# Designing a minibinder for a pentapeptide repeat protein

The target is a pentapeptide repeat-containing protein from an unclassified Bradyrhizobium.

Target sequence: MLIEHETFTRETGPPRGRSWDEAVFRWCNFARLEIEGQTIGGALLGCELRGIDWYWGLFNTTLLAHTTFKSCVFRGTSFTQCEVIACRFEDCRFVLDNLQGPCTFNSCMIVETVFDRCEFVVDNPRRAPVFVESRWYGCTQGGCSGLDGVFEPPRRPAGPSRC

Starting binder: MPVEGKIEIDGEEVEIGILVSERRVLVKIAVDDEVSEEFLEKAKEVLEKLVESYVKKAARREGISEDEVIVDFELISPYKVTLLN

The two are predicted to dock like this:
């Protein structure tokens, strides 16, 4: 199912039912939504998501391409086996949920994606990993916390990342 | 907001959260120790039984059959995050 040129707001409501699971959203806008427990299994292509609060979101084998997240808060939200290509995260926060569990990026491929002014809460009482078996290519960051060393390959230390 | 509590799996007390959202029942388990494959199998058995009432609730609220309710299990542990589906 392909959904194009739609705008989803708190007033009109989020995508309903199985749309998040299966749909390809292309050139869609999402604004000021509070999302609880939603699994996203399709794709976000050329989308803009602004002011979204994602509690227990699950991006499961999701394609995120040419998509921008602005001022979003992710609470215990997981990105699993995702491809994140040419995306931007601006003023986003990745924080713990009520179980003190962090957001995670597990087995993802993140390519040519920019992180500006983002906060990643990495320390957590569960000692759960935030960045697990993820690969980062051509990514950049500025003004972030929690991303130190994340983009660097493990086989030899490089100089400090520009942040 | 999730309903929070504690349960016992294979002799270990773990924190659990359960959230019913439309046709989904989402379950997250937080464990303080590294887990074995045996523990994961036991956890899935326990959780499937535990969520039966929540599946019924979701189905009733949405007017769908229980087979149409989607259940997601996520386990958070040291050094590992596991999707138990």
């Amino acid at each position: 199912m392909l959904i194009e040129h739609e705008t989803f707001t708190r007033e009109t409501g989020p995508p309903r039912g199985r749309s998040w699971d299966e749909a390809v959203f292309r050139w869609c806008n999402f604004a000021r939504l509070e999302i609880e427990g939603q699994t996203i299994g399709g794709a976000l292509l050329g989308c803009e998501l602004r002011g979204i609060d994602w509690y227990w979101g699950l991006f499961n084998t999701t394609l995120l391409a040419h998509t921008t997240f602005k001022s979003c808060v992710f609470r215990g939200t997981s990105f699993t086996q995702c491809e994140v290509i040419a995306c931007r995260f601006e003023d986003c926060r990745f924080v713990l949920d009520n179980l003190q569990g962090p957001c995670t990026f597990n087995s993802c491929m993140i390519v040519e994606t920019v992180f500006d002014r983002c906060e990643f809460v990495v320390d957590n009482p569960r000692r759960a990993p935030v960045f697990v078996e993820s690969r980062w290519y051509g990514c950049t960051q500025g003004g972030c916390s929690g991303l130190d060393g994340v983009f660097e390959p493990p086989r030899r230390p490089a100089g400090p990342s520009r942040c | 907001m999730p309903v929070e509590g504690k349960i016992e799996i294979d002799g270990e007390e773990v924190e659990i959260g359960i959230l019913v959202s439309e046709r989904r029942v989402l379950v997250k388990i937080a464990v303080d120790d590294e887990v074995s494959e045996e523990f994961l199998e036991k956890a899935k058995e326990v959780l499937e039984k535990l969520v039966e009432s929540y599946v019924k609730k979701a189905a009733r609220r949405e007017g769908i059959s229980e087979d149409e309710v989607i259940v997601d299990f996520e386990l958070i542990s040291p050094y590992k995050v596991t999707l138990l589906n």

All structures and binding changes here are computational predictions, and none has been checked by experiment.

## Around the target's Arg126

The first mutant changes Ala30 to Glu on the binder's third strand, where alanine rests against the target's Arg126. The replacement is predicted to hurt binding. Glu30 forms a salt bridge with Arg126 but also sits near the target's Asp97, and repulsion between the two acids may outweigh the gain. The starting design remains the parent, the best design so far, on which the next mutant is built.

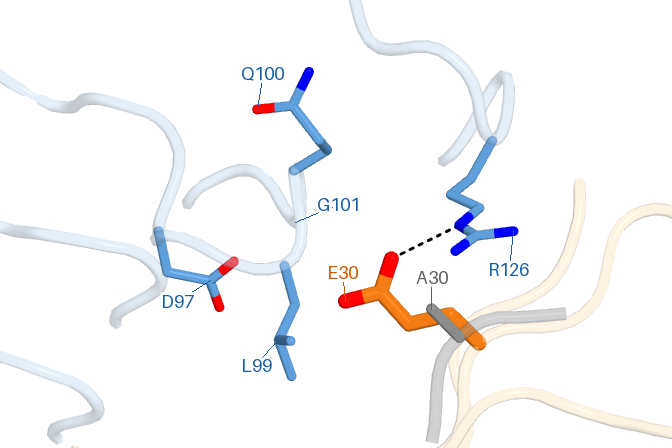
Ala30 to Glu, with the old side chain gray, the new one orange, and target residues including Asp97 and Arg126 blue. Each close-up shows one of several predicted models, with close polar atoms joined by dashes; some don't hold up in repeat predictions, and the text doesn't count them.

Next comes Glu15 to Asp on the second strand, shortening a side chain that forms a salt bridge with Arg126. The modelled hold on the target tightens. Asp15 keeps the bridge and also packs against the arginine, suggesting that the shorter acid fits more snugly. This mutant becomes the parent.

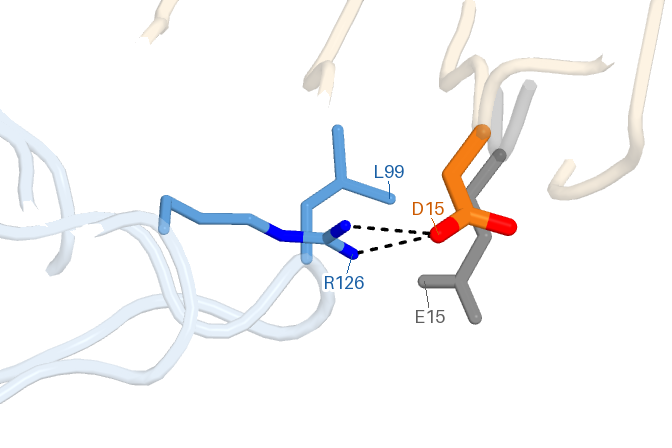
Glu15 to Asp, beside the target's Leu99 and Arg126.

## The fifth strand and the patch around the target's Trp56

Lys80 to Arg and Leu83 to Phe arrive together on the binder's fifth strand. Lys80 only grazes the target's Pro129, and Leu83 its Asn60 and Thr80. The pair is expected to leave affinity about the same. Arg80 still just brushes Pro129, and Phe83 Thr80, so the larger side chains seem to add little. Neither is kept.

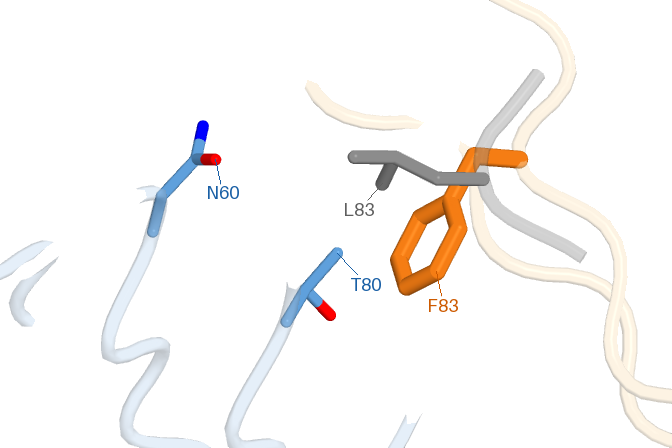
Leu83 to Phe, near the target's Asn60 and Thr80.

Another mutant combines Leu19 to Ala with Val81 to Ile. Leu19 lies against the target's Glu36 and Trp56, while Val81 meets its Thr104 and Pro129. Swapped into the parent, the pair makes no clear difference to predicted binding. Ala19 retains Trp56, and Ile81 retains Thr104 and a backbone hydrogen bond to the target's Asn106. New packing by the binder's Pro2 and Leu26 may offset what is lost. The parent stays.

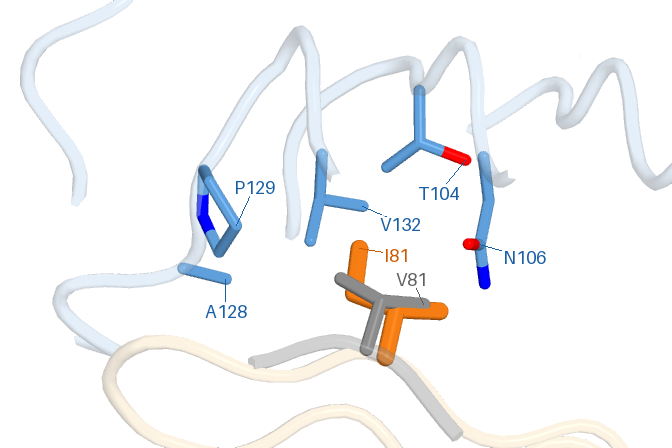
Val81 to Ile, with target residues including Thr104, Asn106 and Pro129.

Met1 to Gln alters the binder's first residue, whose backbone hydrogen-bonds to the target's Glu36. The complex is predicted to form about as readily. Gln1 makes the same bond, which needs no particular side chain, and the replacement is set aside.

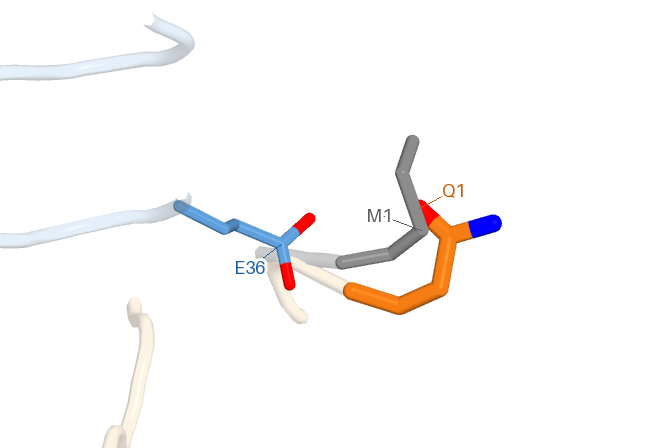
Met1 to Gln, next to the target's Glu36.

Ile18 to Arg changes a second-strand residue in only faint contact with the target's Trp56. Set against the parent, this mutant is computed to be a far weaker binder. It cannot be placed reliably on the target, so contacts offer no explanation. Possibly Ile18 supports the binder's own fold, which a charge could disturb. Isoleucine stays.

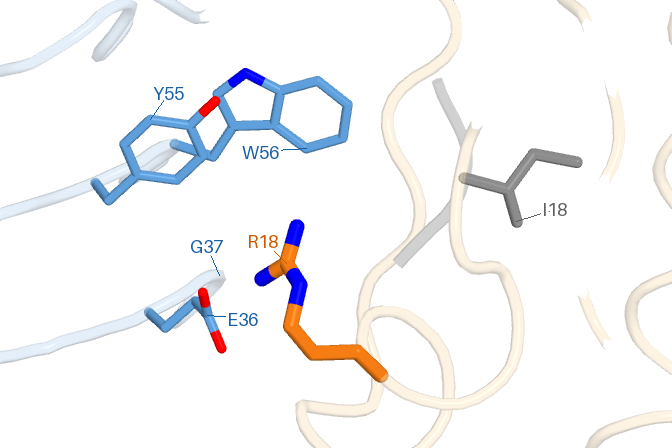
Ile18 to Arg, laid onto the parent's pose, near the target's Glu36, Gly37, Tyr55 and Trp56.

## Toward the target's Leu58 and Leu99

Glu4 to Ile and Glu74 to Arg replace two binder acids, which hydrogen-bond to the target's Asn98 and Ser78 respectively. Together they help predicted binding. Ile4, on the first strand, packs against the target's Asn98 and Leu99. Arg74, on the fourth, lies along its Leu58 and hydrogen-bonds to the backbone of Trp56. Isoleucine plausibly suits a leucine neighbour, and arginine is a long-reaching hydrogen-bond donor, but their contributions cannot be separated here. Both enter the parent.

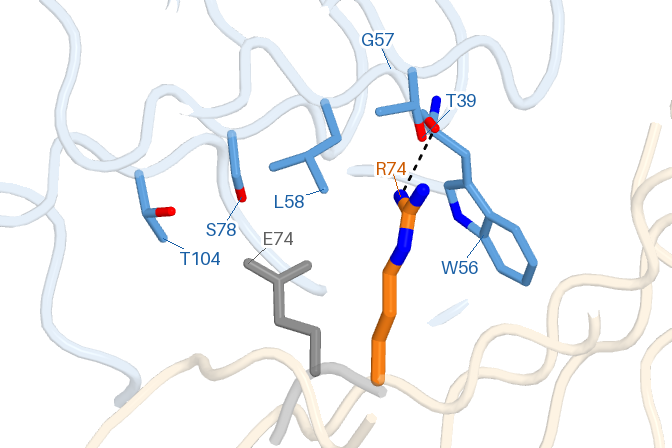
Glu74 to Arg, with target residues including Thr39, Trp56, Leu58 and Ser78.

Ala30 to Leu is paired with Leu83 to Phe. In this parent, Ala30 touches the target's Arg126 and Leu83 its Leu58. The predicted grip becomes much looser, and both are discarded. Leu30 adds contact with the target's Leu99 and Phe83 with its Asn60, but the binder's Asp32 loses a backbone hydrogen bond to the target's Arg127. Crowding at position 30 is a reasonable suspect, since Glu also fares poorly there and Phe83 is tolerated in another pairing, though neither replacement is tested alone.

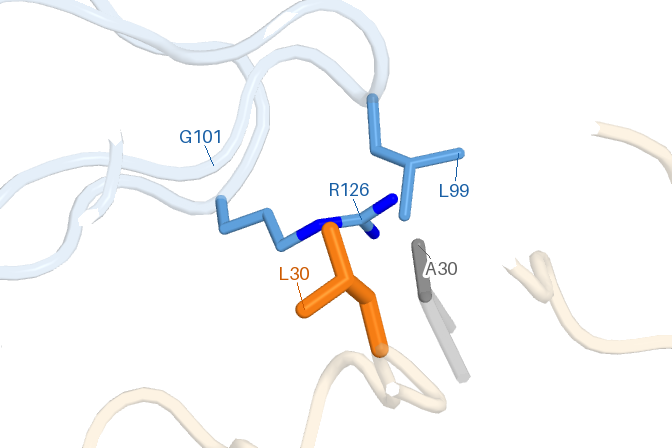
Ala30 to Leu, facing the target's Leu99, Gly101 and Arg126.

## Along the target's Arg126 and Arg127 loop

Asp15 to Asn comes with Ile76 to Val. Asp15 pairs with the target's Arg126, while Ile76 sits against that arginine, Leu99 and Gly101. The replacements are expected to lower affinity sharply and are dropped. Neutral Asn15 loses the salt bridge, and the smaller Val76 only skims Leu99 and Gly101. Neither now engages Arg126, and either loss could be responsible.

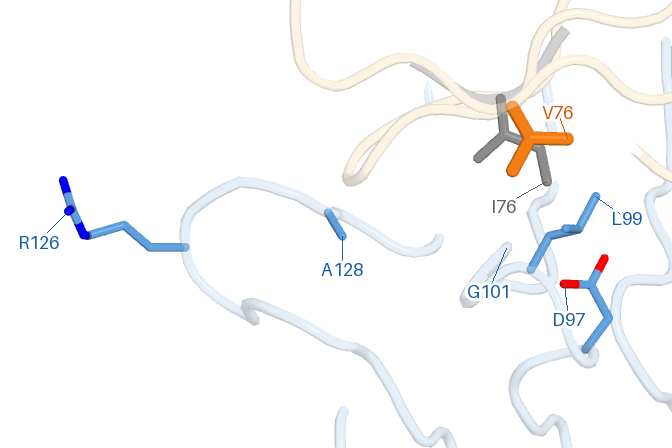
Ile76 to Val, with target residues including Leu99, Gly101 and Arg126.

Pro78 to Asp changes a binder loop residue that leans on the target's Arg127. Introduced into the parent, it impairs modelled binding. Asp78 forms no salt bridge with that arginine and only brushes the target's Thr80 and Asn106, while Asp32 again loses its bond to Arg127. Proline's rigid ring may help position the loop, and it stays.

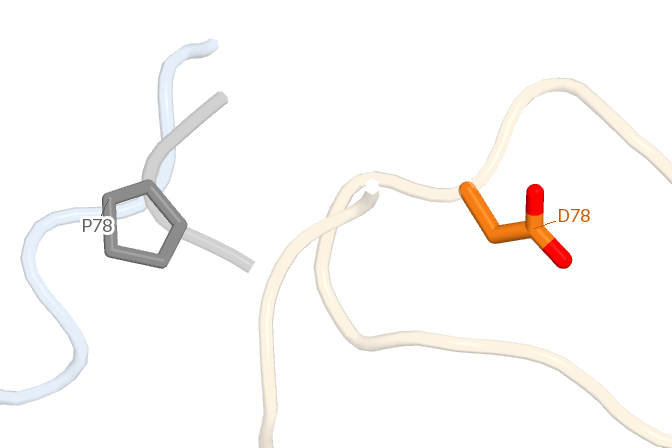
Pro78 to Asp, with the old binder laid onto the new pose and no target residue near enough to draw.

Asp15 to Arg reverses the charge of the binder residue paired with Arg126. The complex is predicted to form far less readily. Arg15 hardly reaches Leu99 or Arg126, and the salt bridge is gone. Trading attraction for likely repulsion would explain the drop, and Asp15 is retained.

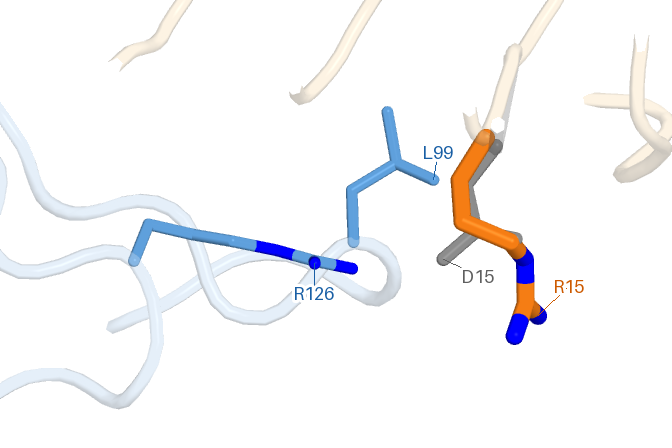
Asp15 to Arg, beside the target's Leu99 and Arg126.

## Near the target's Glu36, Gly37 and Asp21

Met1 to Val revisits the binder's tip, where methionine now packs against the target's Tyr55 and Asn98. The mutant is modelled as roughly the parent's equal in binding. Val1 gives up that packing but keeps the backbone bond to Glu36, again suggesting that this side chain matters little. It is not carried forward.

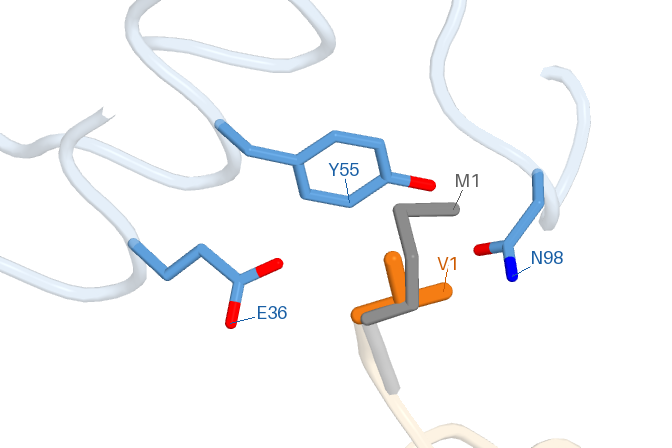
Met1 to Val, near the target's Glu36, Tyr55 and Asn98.

Asp15 to Glu is combined with Leu26 to Arg. Asp15 holds the target's Arg126, and Leu26 covers its Gly37 and Trp56. Overall, the pair neither helps nor hurts predicted binding. Glu15 keeps both bridge and packing. Arg26 adds hydrogen bonds to the target's Thr39 and the backbones of Gly37 and Trp56, but the binder's Arg74 loses its own bond to Trp56. The two arginines may compete for one site. The parent is unchanged.

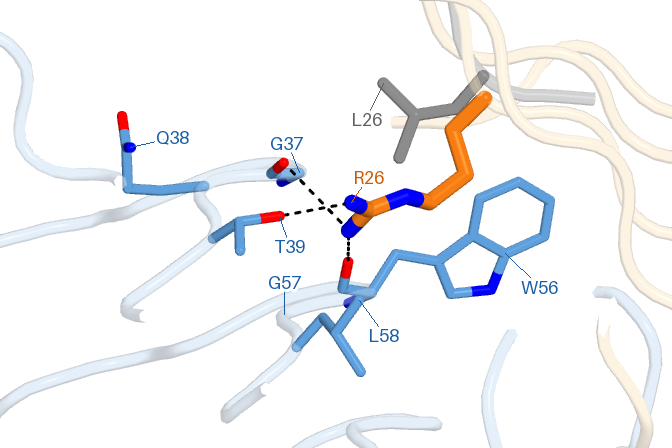
Leu26 to Arg, with target residues including Gly37, Thr39 and Trp56.

Arg23 to Met accompanies Val81 to Leu. Arg23 forms a salt bridge with the target's Asp21 while pressing against its like-charged Arg18, and Val81 touches its Thr104. Affinity is expected to stay much the same. Neither new residue makes a lasting contact, though the binder's Lys80 gains packing with the target's Val132 and a salt bridge with its Glu133. Gains and losses may cancel, and neither replacement is adopted.

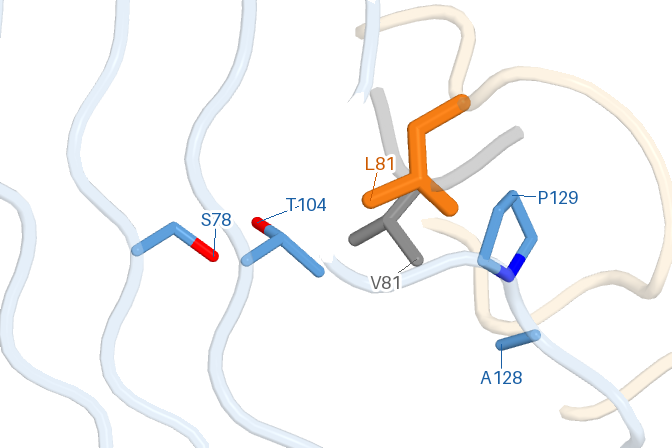
Val81 to Leu, near the target's Ser78, Thr104, Ala128 and Pro129.

## The binder's fourth strand and adjoining loop

Tyr79 to Gly removes a loop side chain that only grazes the target's Pro129. Placed in the parent, it boosts predicted binding and is kept. The Gly79 backbone hydrogen-bonds to the target's Asn106, and Arg74 gains bonds to its Thr39 and Gly37 backbone, although the binder's Met1 loses contacts. Glycine's flexibility may let the loop and neighbouring strand settle more favorably.

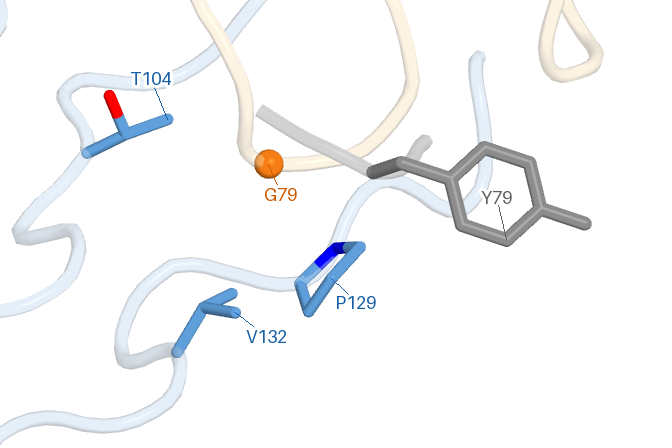
Tyr79 to Gly, with the old binder laid onto the new pose, near the target's Thr104, Pro129 and Val132.

Arg74 to Gln changes the residue now bonded to the target's Gly37, Thr39 and Trp56 and resting on Leu58. The complex is computed to form much less readily. Gln74 only skims Leu58 and Ser78, the binder shifts, and Gly79 loses its bond to Asn106. Glutamine probably lacks the reach and the donors to sustain this network. Arg74 stays.

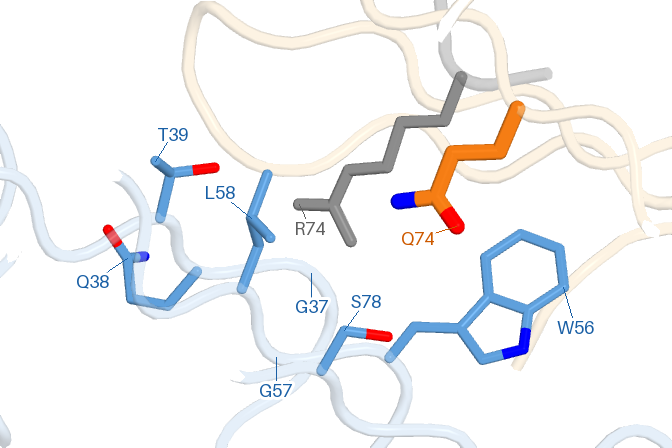
Arg74 to Gln, with target residues including Gly37, Thr39, Trp56 and Leu58.

## What this target wants

The best design carries Glu4 to Ile, Glu15 to Asp, Glu74 to Arg and Tyr79 to Gly. It is predicted to bind far better than the start, with a confidently modelled interface.

Best design: MPVIGKIEIDGEEVDIGILVSERRVLVKIAVDDEVSEEFLEKAKEVLEKLVESYVKKAARREGISEDEVIVDFRLISPGKVTLLN

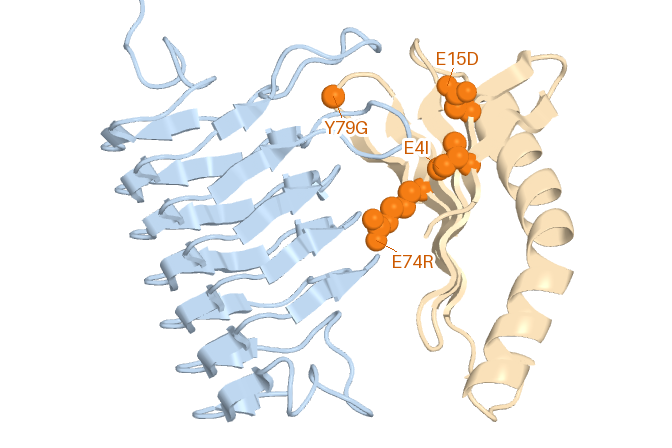
The final complex, with the target pale blue, the binder pale orange and side chains that differ from the start as orange spheres.

The predictions favor two anchors on the binder: an acid at position 15, preferably Asp, facing the target's Arg126, and Arg at 74, reaching its Thr39 and the backbones of Gly37 and Trp56. They also favor Gly at 79, whose backbone meets the target's Asn106.

Around these, the binder's nonpolar Pro2, Ile4, Leu19 and Leu26 surround the target's Trp56, though Ile4's benefit is never isolated and positions 19 and 26 tolerate changes in paired mutants. The binder's Arg24, Lys28 and Asp32 form salt bridges with the target's Asp21, Asp97 and Arg126 respectively, but their importance is untested.

The predictions argue against a positive charge at 15, Arg at 18, Gln at 74, Asp at 78 and, probably, large side chains at 30. Positions 1, 23, 80 and 81 appear permissive, with no predicted gain from the replacements tried.